Substitutions in an antibody Fv against a MerR family regulator

The target is a MerR family transcriptional regulator from Brevibacterium: MHIYLADRRYFVKRTGGKLLEEFFAVVGASRGRTFSISVVAEMTGMGVQTLRQYESRGLVAPSRTNGGTRRYNRGDIARLRRVRELVDMGANLASIGIILDLQDENDSLRYELRRTQ

The starting Fv, our first template, is: VH: DVQLQESGPSLVKPSQTLSLTCSVTGDTYGVGQLSWIRKFPGNRLEYMGYVHIKGNTYYNPSLKSRISITRDTSKNQYYLDLNSVTTEDTATYYCANTVEGYWGQGTLVTVSA VL: DIVLTQSPATLSVTPGNSVSLSCRASQSVDNELHWYQQKSHESPRLLIKFASTLVSGIPSRFSGSGSGTDFTLSINSVETEDFGMYFCQQDYSSRSTFGGGTKLEIK

Computed backbone of the complex, before any changes:
Amino acid sequence: MHIYLADRRYFVKRTGGKLLEEFFAVVGASRGRTFSISVVAEMTGMGVQTLRQYESRGLVAPSRTNGGTRRYNRGDIARLRRVRELVDMGANLASIGIILDLQDENDSLRYELRRTQ
Amino acid sequence: DVQLQESGPSLVKPSQTLSLTCSVTGDTYGVGQLSWIRKFPGNRLEYMGYVHIKGNTYYNPSLKSRISITRDTSKNQYYLDLNSVTTEDTATYYCANTVEGYWGQGTLVTVSA
Amino acid sequence: DIVLTQSPATLSVTPGNSVSLSCRASQSVDNELHWYQQKSHESPRLLIKFASTLVSGIPSRFSGSGSGTDFTLSINSVETEDFGMYFCQQDYSSRSTFGGGTKLEIK
Repeated sequence: MHIYLADRRYFVKRTGGKLLEEFFAVVGASRGRTFSISVVAEMTGMGVQTLRQYESRGLVAPSRTNGGTRRYNRGDIARLRRVRELVDMGANLASIGIILDLQDENDSLRYELRRTQ
Repeated sequence: DVQLQESGPSLVKPSQTLSLTCSVTGDTYGVGQLSWIRKFPGNRLEYMGYVHIKGNTYYNPSLKSRISITRDTSKNQYYLDLNSVTTEDTATYYCANTVEGYWGQGTLVTVSA
Repeated sequence: DIVLTQSPATLSVTPGNSVSLSCRASQSVDNELHWYQQKSHESPRLLIKFASTLVSGIPSRFSGSGSGTDFTLSINSVETEDFGMYFCQQDYSSRSTFGGGTKLEIK
């Protein structure tokens, strides 16, 4: 289960979403694993500058090592997927921030509603 | 557009806590991370740390035991607390989102008896 | 910490001439190196991000180049409004650091 992570030849950035979707699927199954910004950029095609902009806009919040290097976990990657889907729908980053906040609030309210039942 | 504005005391006595506020106005959805930077006499810039809208923080290790950076989500305000100040903390303090290039005007804080 | 060394400390130039400012990092920062201008009594102004990306609204006479440890800010045909301090910043690490600055002044 290390083909794409152990041999970078298999992590070839391609056009289209097929390789990107495989990346998200494998990350979803890889609980506890974290990735550097350069690895996430290479695998997703989002670019380091784009990932930094998403962080600065509050769309993603990766953790840091003791040396200060960014680490993206499974939740961060899932959030990047949500951002990408909204970009593909034509939303600008300001709208995406609002949508993500509303979705998060809705999820919180639905969780609380289920607890009272 | 986004506007950042620092506020707080211009004079603080040694051993006290320096407390500053950064108020964010305009398109507040453009600011998801807020940094504090200070400029010492002699034009040396020091990155102090940041707080992210999701709660993550980073503090410069040289300040880690003395610094706190926090956020009030309801007010679009960010706060810097620097404990146990000395005259070496005299500087102009800026709040900024450095990735997007938004900077406050800066506020000079003098630490003296 | 990653030390950024800017040179020269002061650069005197006649308006209309071109200049280059150097920033050297003590270790690789890939392309996560940014350039700022700061005039007297003003906040830093971001000019170039990620080594070479010109920020929207900045005149095209500004350009950046380099990667890894050696970076250059170039100003083609310096104008009187360009005089002031120039700083480089790295944020490759969360321990972001700034260079000591280069003062650009009129010859």

All structures and binding verdicts here come from computation, and none from experiment.

The first design is H:G32Q (H: and L: mark the antibody's heavy and light chains, target residues have no prefix, and each chain is numbered sequentially). This glycine shares a backbone hydrogen bond with S56. Can you tell me whether glutamine improves or worsens predicted binding?

Result: It worsens it, and the template stays. No reliable complex emerges, so we can only suspect that this close backbone approach leaves little room for a side chain.

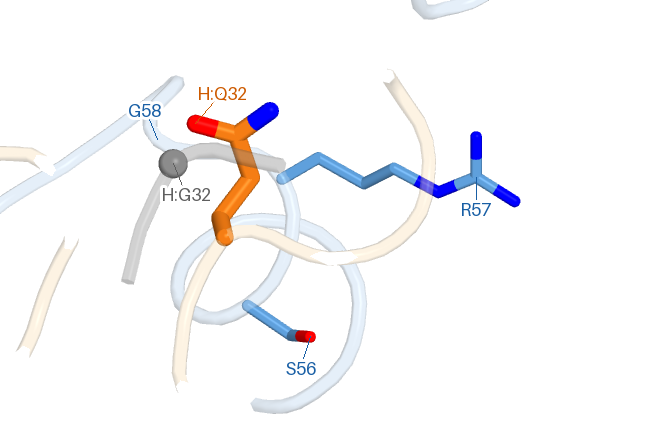
H:G32Q beside S56, R57 and G58, with the old residue gray, the new one orange and target residues blue. Only one of the repeated predictions is pictured each time, with dashes for its possible hydrogen bonds; the discussion ignores those that don't recur across predictions.

H:Y50 hydrogen-bonds to R64, while L:S94 rests against R64 and bonds to the G68 backbone. If the template acquires H:Y50F + L:S94T, which way would predicted binding move?

Result: Downward, most likely. The modelled placement is unreliable; losing the tyrosine hydroxyl or crowding the light-chain loop could each be responsible.

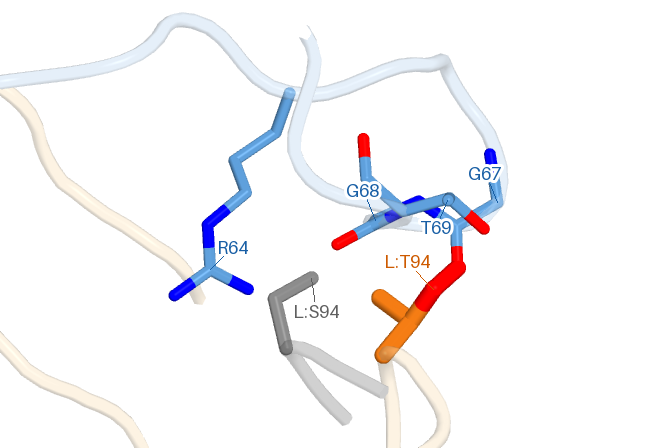
L:S94T with R64, G67, G68 and T69.

L:E32 in CDR-L1 and L:D91 in CDR-L3 each form a salt bridge with R52. Any predicted binding penalty from L:E32D + L:D91E?

Result: None; it's a large bonus, and this becomes the template. Both acids keep R52, while L:D32 adds a salt bridge to R70 and the L:E91 backbone hydrogen-bonds to it. L:Y92 also settles against T69. Charge is unchanged, so the gain probably comes from where the carboxylates sit.

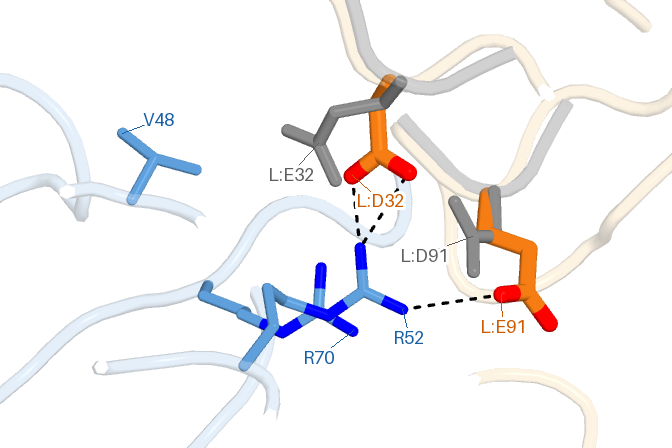
L:E32D + L:D91E with V48, R52 and R70.

H:K54 in CDR-H2 touches A61, pairs with D101 and lies near the positive R79. Can H:K54R be regarded as beneficial for engaging the target?

Result: Yes, it is predicted to be beneficial, and we keep it. Arginine gives up D101 but lies against V60, A61 and R79. Its broader surface may outweigh the nearby like charge.

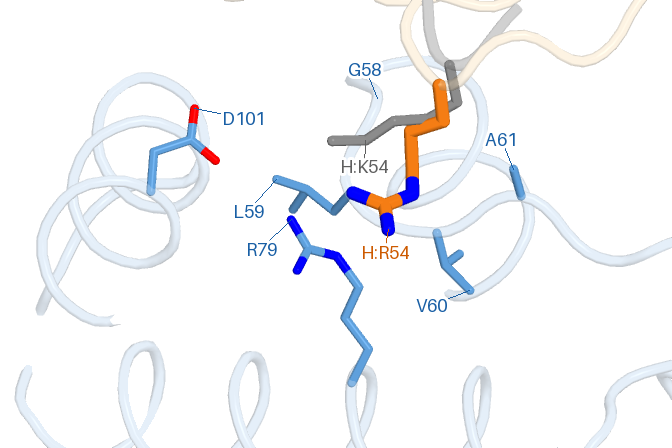
H:K54R with V60, A61, R79 and D101.

H:V31 only grazes S56, while L:E91 holds R52 and R70. Does H:V31Y + L:E91D improve or worsen predicted binding?

Result: It worsens it greatly. The tyrosine finds no lasting partner. The aspartate retains R52 and R70, but the heavy chain loses contacts at S56, G58 and V60. Either the added bulk or the shorter acid may shift the Fv.

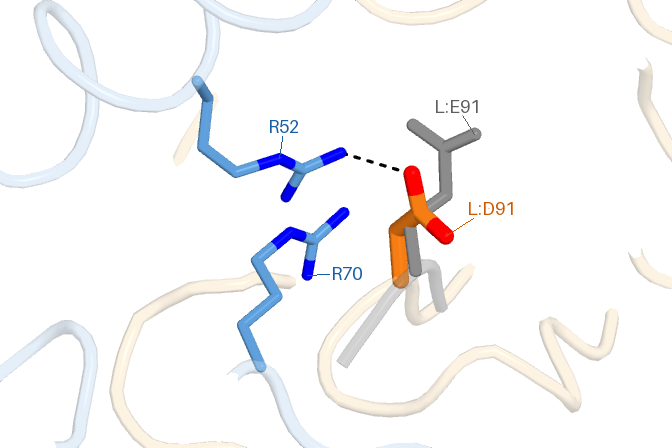
L:E91D with R52 and R70.

H:N56 hydrogen-bonds to the backbone of A61 and P62; L:S94 meets R64 and G68. Suppose the template acquires H:N56H + L:S94G: where would predicted binding go?

Result: Sharply downward. Histidine preserves the asparagine's bonds, but glycine leaves R64 and bonds to G67 instead of G68, and its neighbours lose contacts with G67 and T69. A loosened CDR-L3 is plausible, though histidine may contribute.

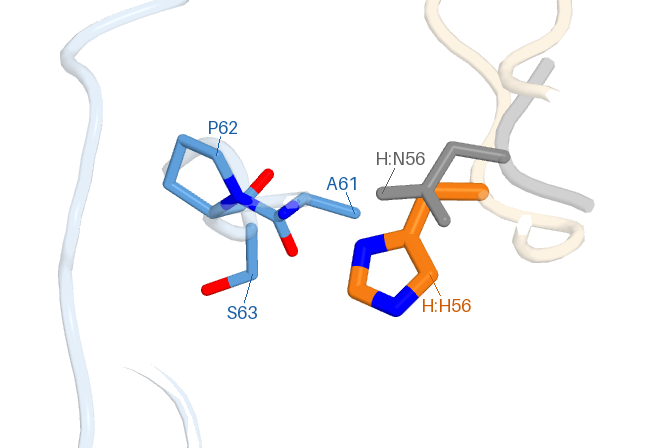
H:N56H with A61, P62 and S63.

H:G30 brushes S56 and R57, and L:E91 pairs with R52. Any predicted penalty from H:G30I + L:E91R?

Result: Yes, a large one, with no trustworthy arrangement of the complex. A positive charge facing R52 and R70 is the natural suspect, although isoleucine is not tested alone.

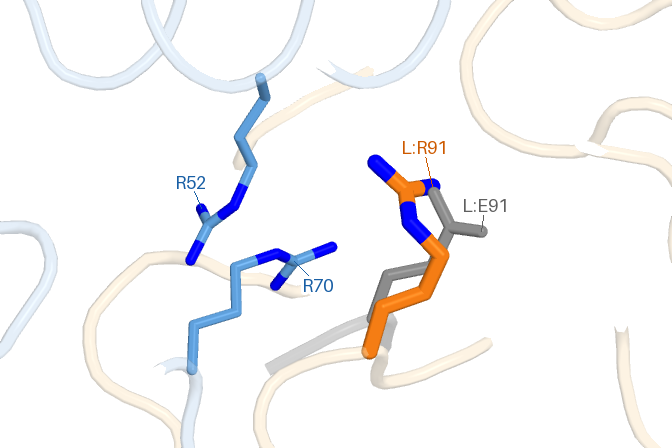
L:E91R with R52 and R70.

L:D32 pairs with R52, and the framework residue L:K49 just reaches Q49. Can L:D32I + L:K49I be regarded as beneficial?

Result: No, it is predicted to be highly detrimental. The Fv cannot be placed with confidence. Isoleucine cannot form a salt bridge, so losing the acid probably matters more than losing the peripheral lysine.

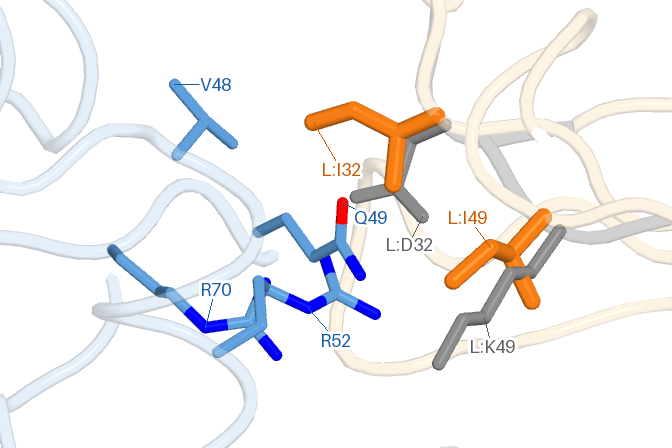
L:D32I + L:K49I with V48, Q49, R52 and R70.

H:G30 skims S56 and R57, while H:V99 in CDR-H3 sits against R52 and S56. Can you tell me whether H:G30S + H:V99T improves or worsens predicted binding?

Result: It improves it, and both join the template. Serine rests on R57, threonine keeps valine's contacts, and H:E100 replaces H:N97 in bonding to the S56 side chain. Small polar residues may suit this polar helix, but neither earns the credit alone.

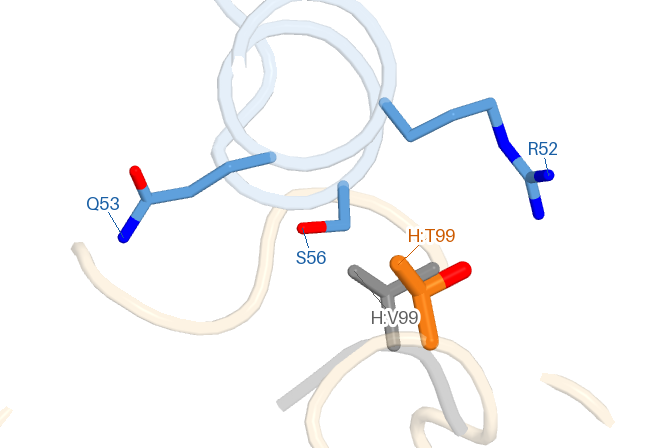
H:V99T with R52, Q53 and S56.

H:Y50 now scarcely meets R64, and L:S93 bonds to the G67 backbone and touches G68. With H:Y50T + L:S93Y, which way would predicted binding move?

Result: Probably nowhere, so the template stands. Threonine makes no lasting contact, and the new tyrosine gives up G67 to lie along G68 and T69. H:Y58 reaches R64, while H:R54 trades V60 and A61 for D101. Gains and losses may cancel.

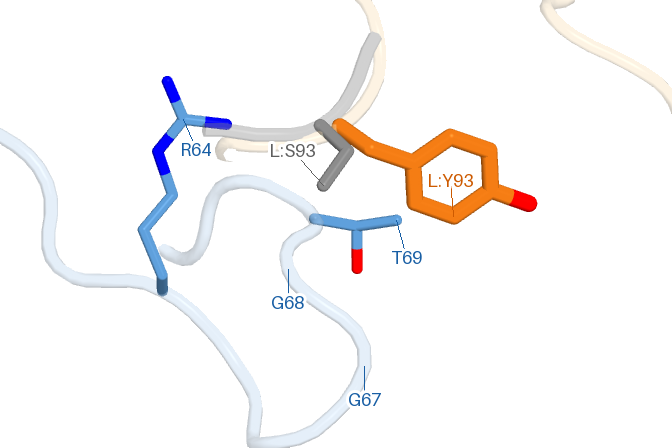
L:S93Y with R64, G67, G68 and T69.

H:Y50 still grazes R64, and L:Y92 leans on T69. Any predicted penalty from H:Y50G + L:Y92L?

Result: Yes, a penalty. Glycine has no steady partner, leucine leaves T69 and only brushes nearby residues, and L:D32 loses R70. The light-chain ring may help organize this corner, though both tyrosines are removed together.

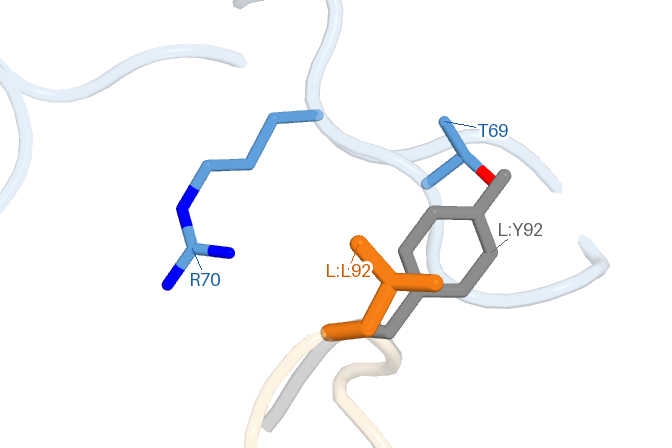
L:Y92L with T69 and R70.

L:D32 bridges R52 and R70. Can L:D32E, restoring the starting residue, be regarded as beneficial?

Result: No, the computed effect is strongly detrimental. Glutamate keeps R52 but loses R70. This lone substitution shows that charge is not enough: the shorter acid seems to place its carboxylate where both arginines can reach it.

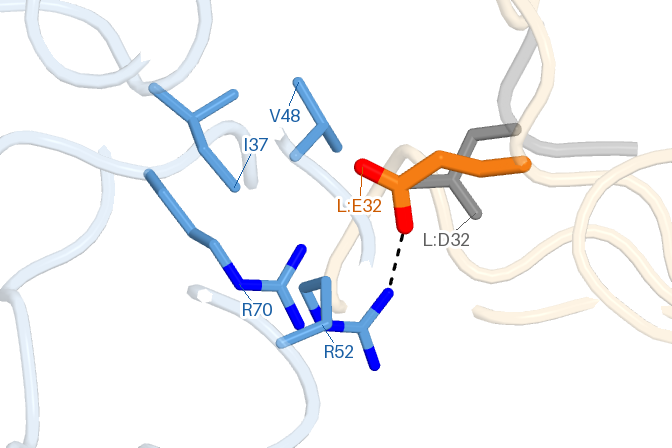
L:D32E with V48, R52 and R70.

H:S30 touches R57, and H:R54 lies against V60, A61 and R79. Does H:S30G + H:R54K improve or worsen predicted binding?

Result: It worsens it. Glycine hardly reaches R57, lysine retains its packing only at A61, and hydrogen bonds from H:H52 to V60 and H:E100 to S56 disappear. A smaller contact surface is the likely cost.

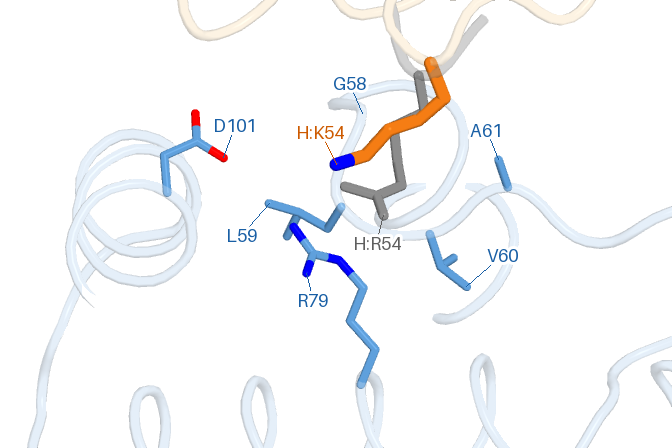
H:R54K with V60, A61, R79 and D101.

L:Y92 rests on T69, while L:R95 has no consistent target partner. If the template takes L:Y92Q + L:R95F, where would predicted binding move?

Result: Far downward, most likely. Glutamine loses T69, phenylalanine finds no partner, and neighbouring contacts with R64, G67 and R70 fall away. This again suggests a supporting role for L:Y92, although L:R95 could shape the loop indirectly.

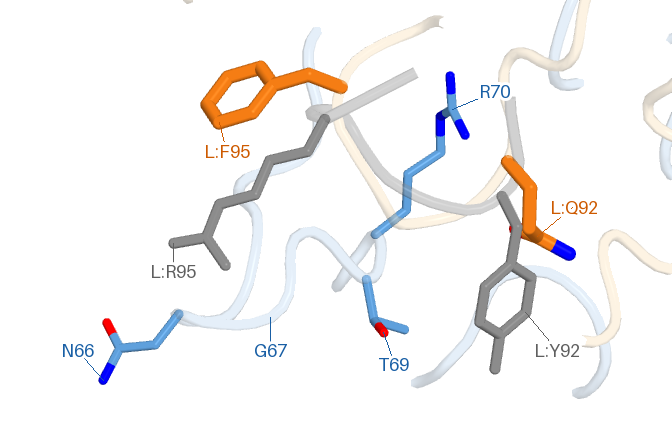
L:Y92Q + L:R95F with N66, G67, T69 and R70.

H:Y50 lightly touches R64, and H:T99 sits against R52 and S56. Any predicted penalty from H:Y50E + H:T99Q?

Result: Yes, a heavy one. Glutamate gains a salt bridge with R64 but approaches the negative E55, glutamine loses R52, and H:H52 loses its bonds to the target backbone. The new ion pair apparently cannot repay that disruption.

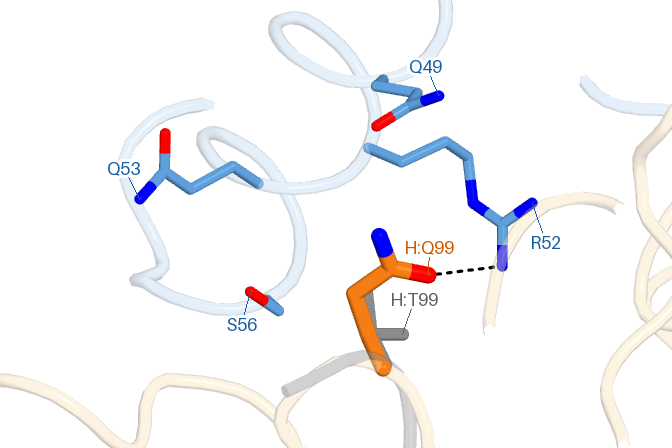
H:T99Q with Q49, R52, Q53 and S56.

In CDR-H1, H:S30 touches R57 and H:Q33 shares a backbone hydrogen bond with S56. Can H:S30K + H:Q33M be regarded as beneficial?

Result: Yes, a benefit is predicted, and both are carried forward. Methionine keeps the backbone bond and nestles against E55 and S56, lysine stays on R57 despite their like charges, and H:Y29 reaches L93. Added packing plausibly outweighs the repulsion.

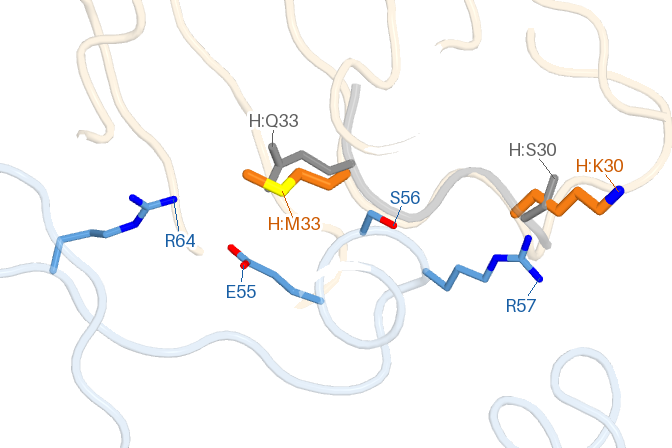
H:S30K + H:Q33M with E55, S56, R57 and R64.

H:T99 contacts R52 and S56, and L:K49 grazes Q49. Can you tell me whether H:T99P + L:K49V improves or worsens predicted binding?

Result: It worsens it greatly. Proline hardly meets R52 or S56, valine remains marginal at Q49, and contacts with L93 and T69 vanish. Proline's constrained backbone may distort CDR-H3, though the framework change could also matter.

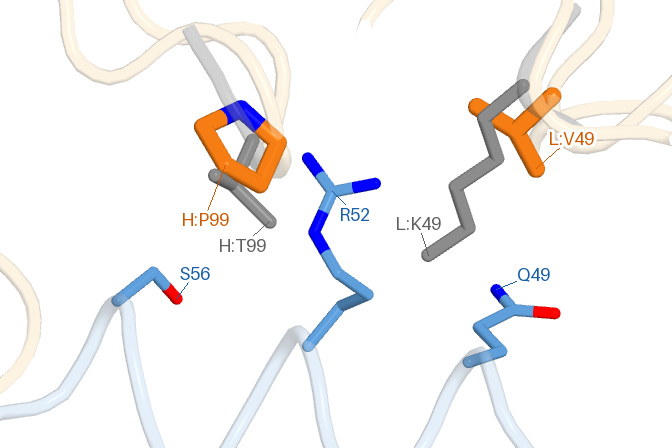
H:T99P + L:K49V with Q49, R52 and S56.

H:K30 lies along R57, and H:Y50 again hydrogen-bonds to R64 in this template. Given H:K30W + H:Y50I, which way would predicted binding move?

Result: Steeply downward. Tryptophan keeps R57, but isoleucine loses R64, H:Y29 leaves L93, and H:H52 loses its bonds to the E55 and V60 backbone. Either substitution might unseat the heavy-chain loops.

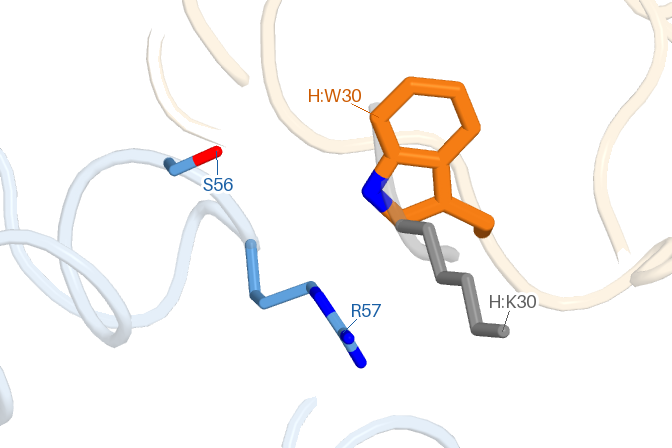
H:K30W with S56 and R57.

The best design carries H:G30K + H:Q33M + H:K54R + H:V99T + L:E32D + L:D91E and is predicted to bind far better than the start: VH: DVQLQESGPSLVKPSQTLSLTCSVTGDTYKVGMLSWIRKFPGNRLEYMGYVHIRGNTYYNPSLKSRISITRDTSKNQYYLDLNSVTTEDTATYYCANTTEGYWGQGTLVTVSA VL: DIVLTQSPATLSVTPGNSVSLSCRASQSVDNDLHWYQQKSHESPRLLIKFASTLVSGIPSRFSGSGSGTDFTLSINSVETEDFGMYFCQQEYSSRSTFGGGTKLEIK

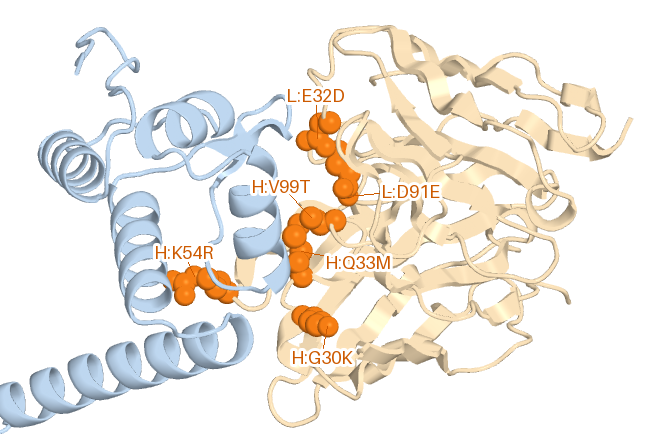
The final complex, with the target pale blue, the binder pale orange and side chains that differ from the start as orange spheres.

What, then, does this target want? The predictions favor acids of particular lengths facing R52 and R70: aspartate at L:32, supported by a lone substitution, and glutamate at L:91, tested only in pairs. They favor arginine over lysine at H:54, against V60, A61 and R79.

Along the helix from R52 to R57, they favor glycine at H:32, a compact branched residue such as threonine at H:99, and H:K30 together with H:M33. H:E100 pairs with R57, H:H52 bonds to the target backbone and L:F50 covers Q49 and R52, though none of these is varied. Around R64 to T69, the favored design keeps L:Y92 and L:S94; H:Y50 is less certain, since one design replaces it without predicted cost.

The predictions argue against lengthening the acid at L:32, removing or reversing the light-chain acids' charge, and placing glutamine at H:32. Large hydrophobic residues at H:30 and proline or glutamine at H:99 are also disfavored, though only ever alongside another substitution.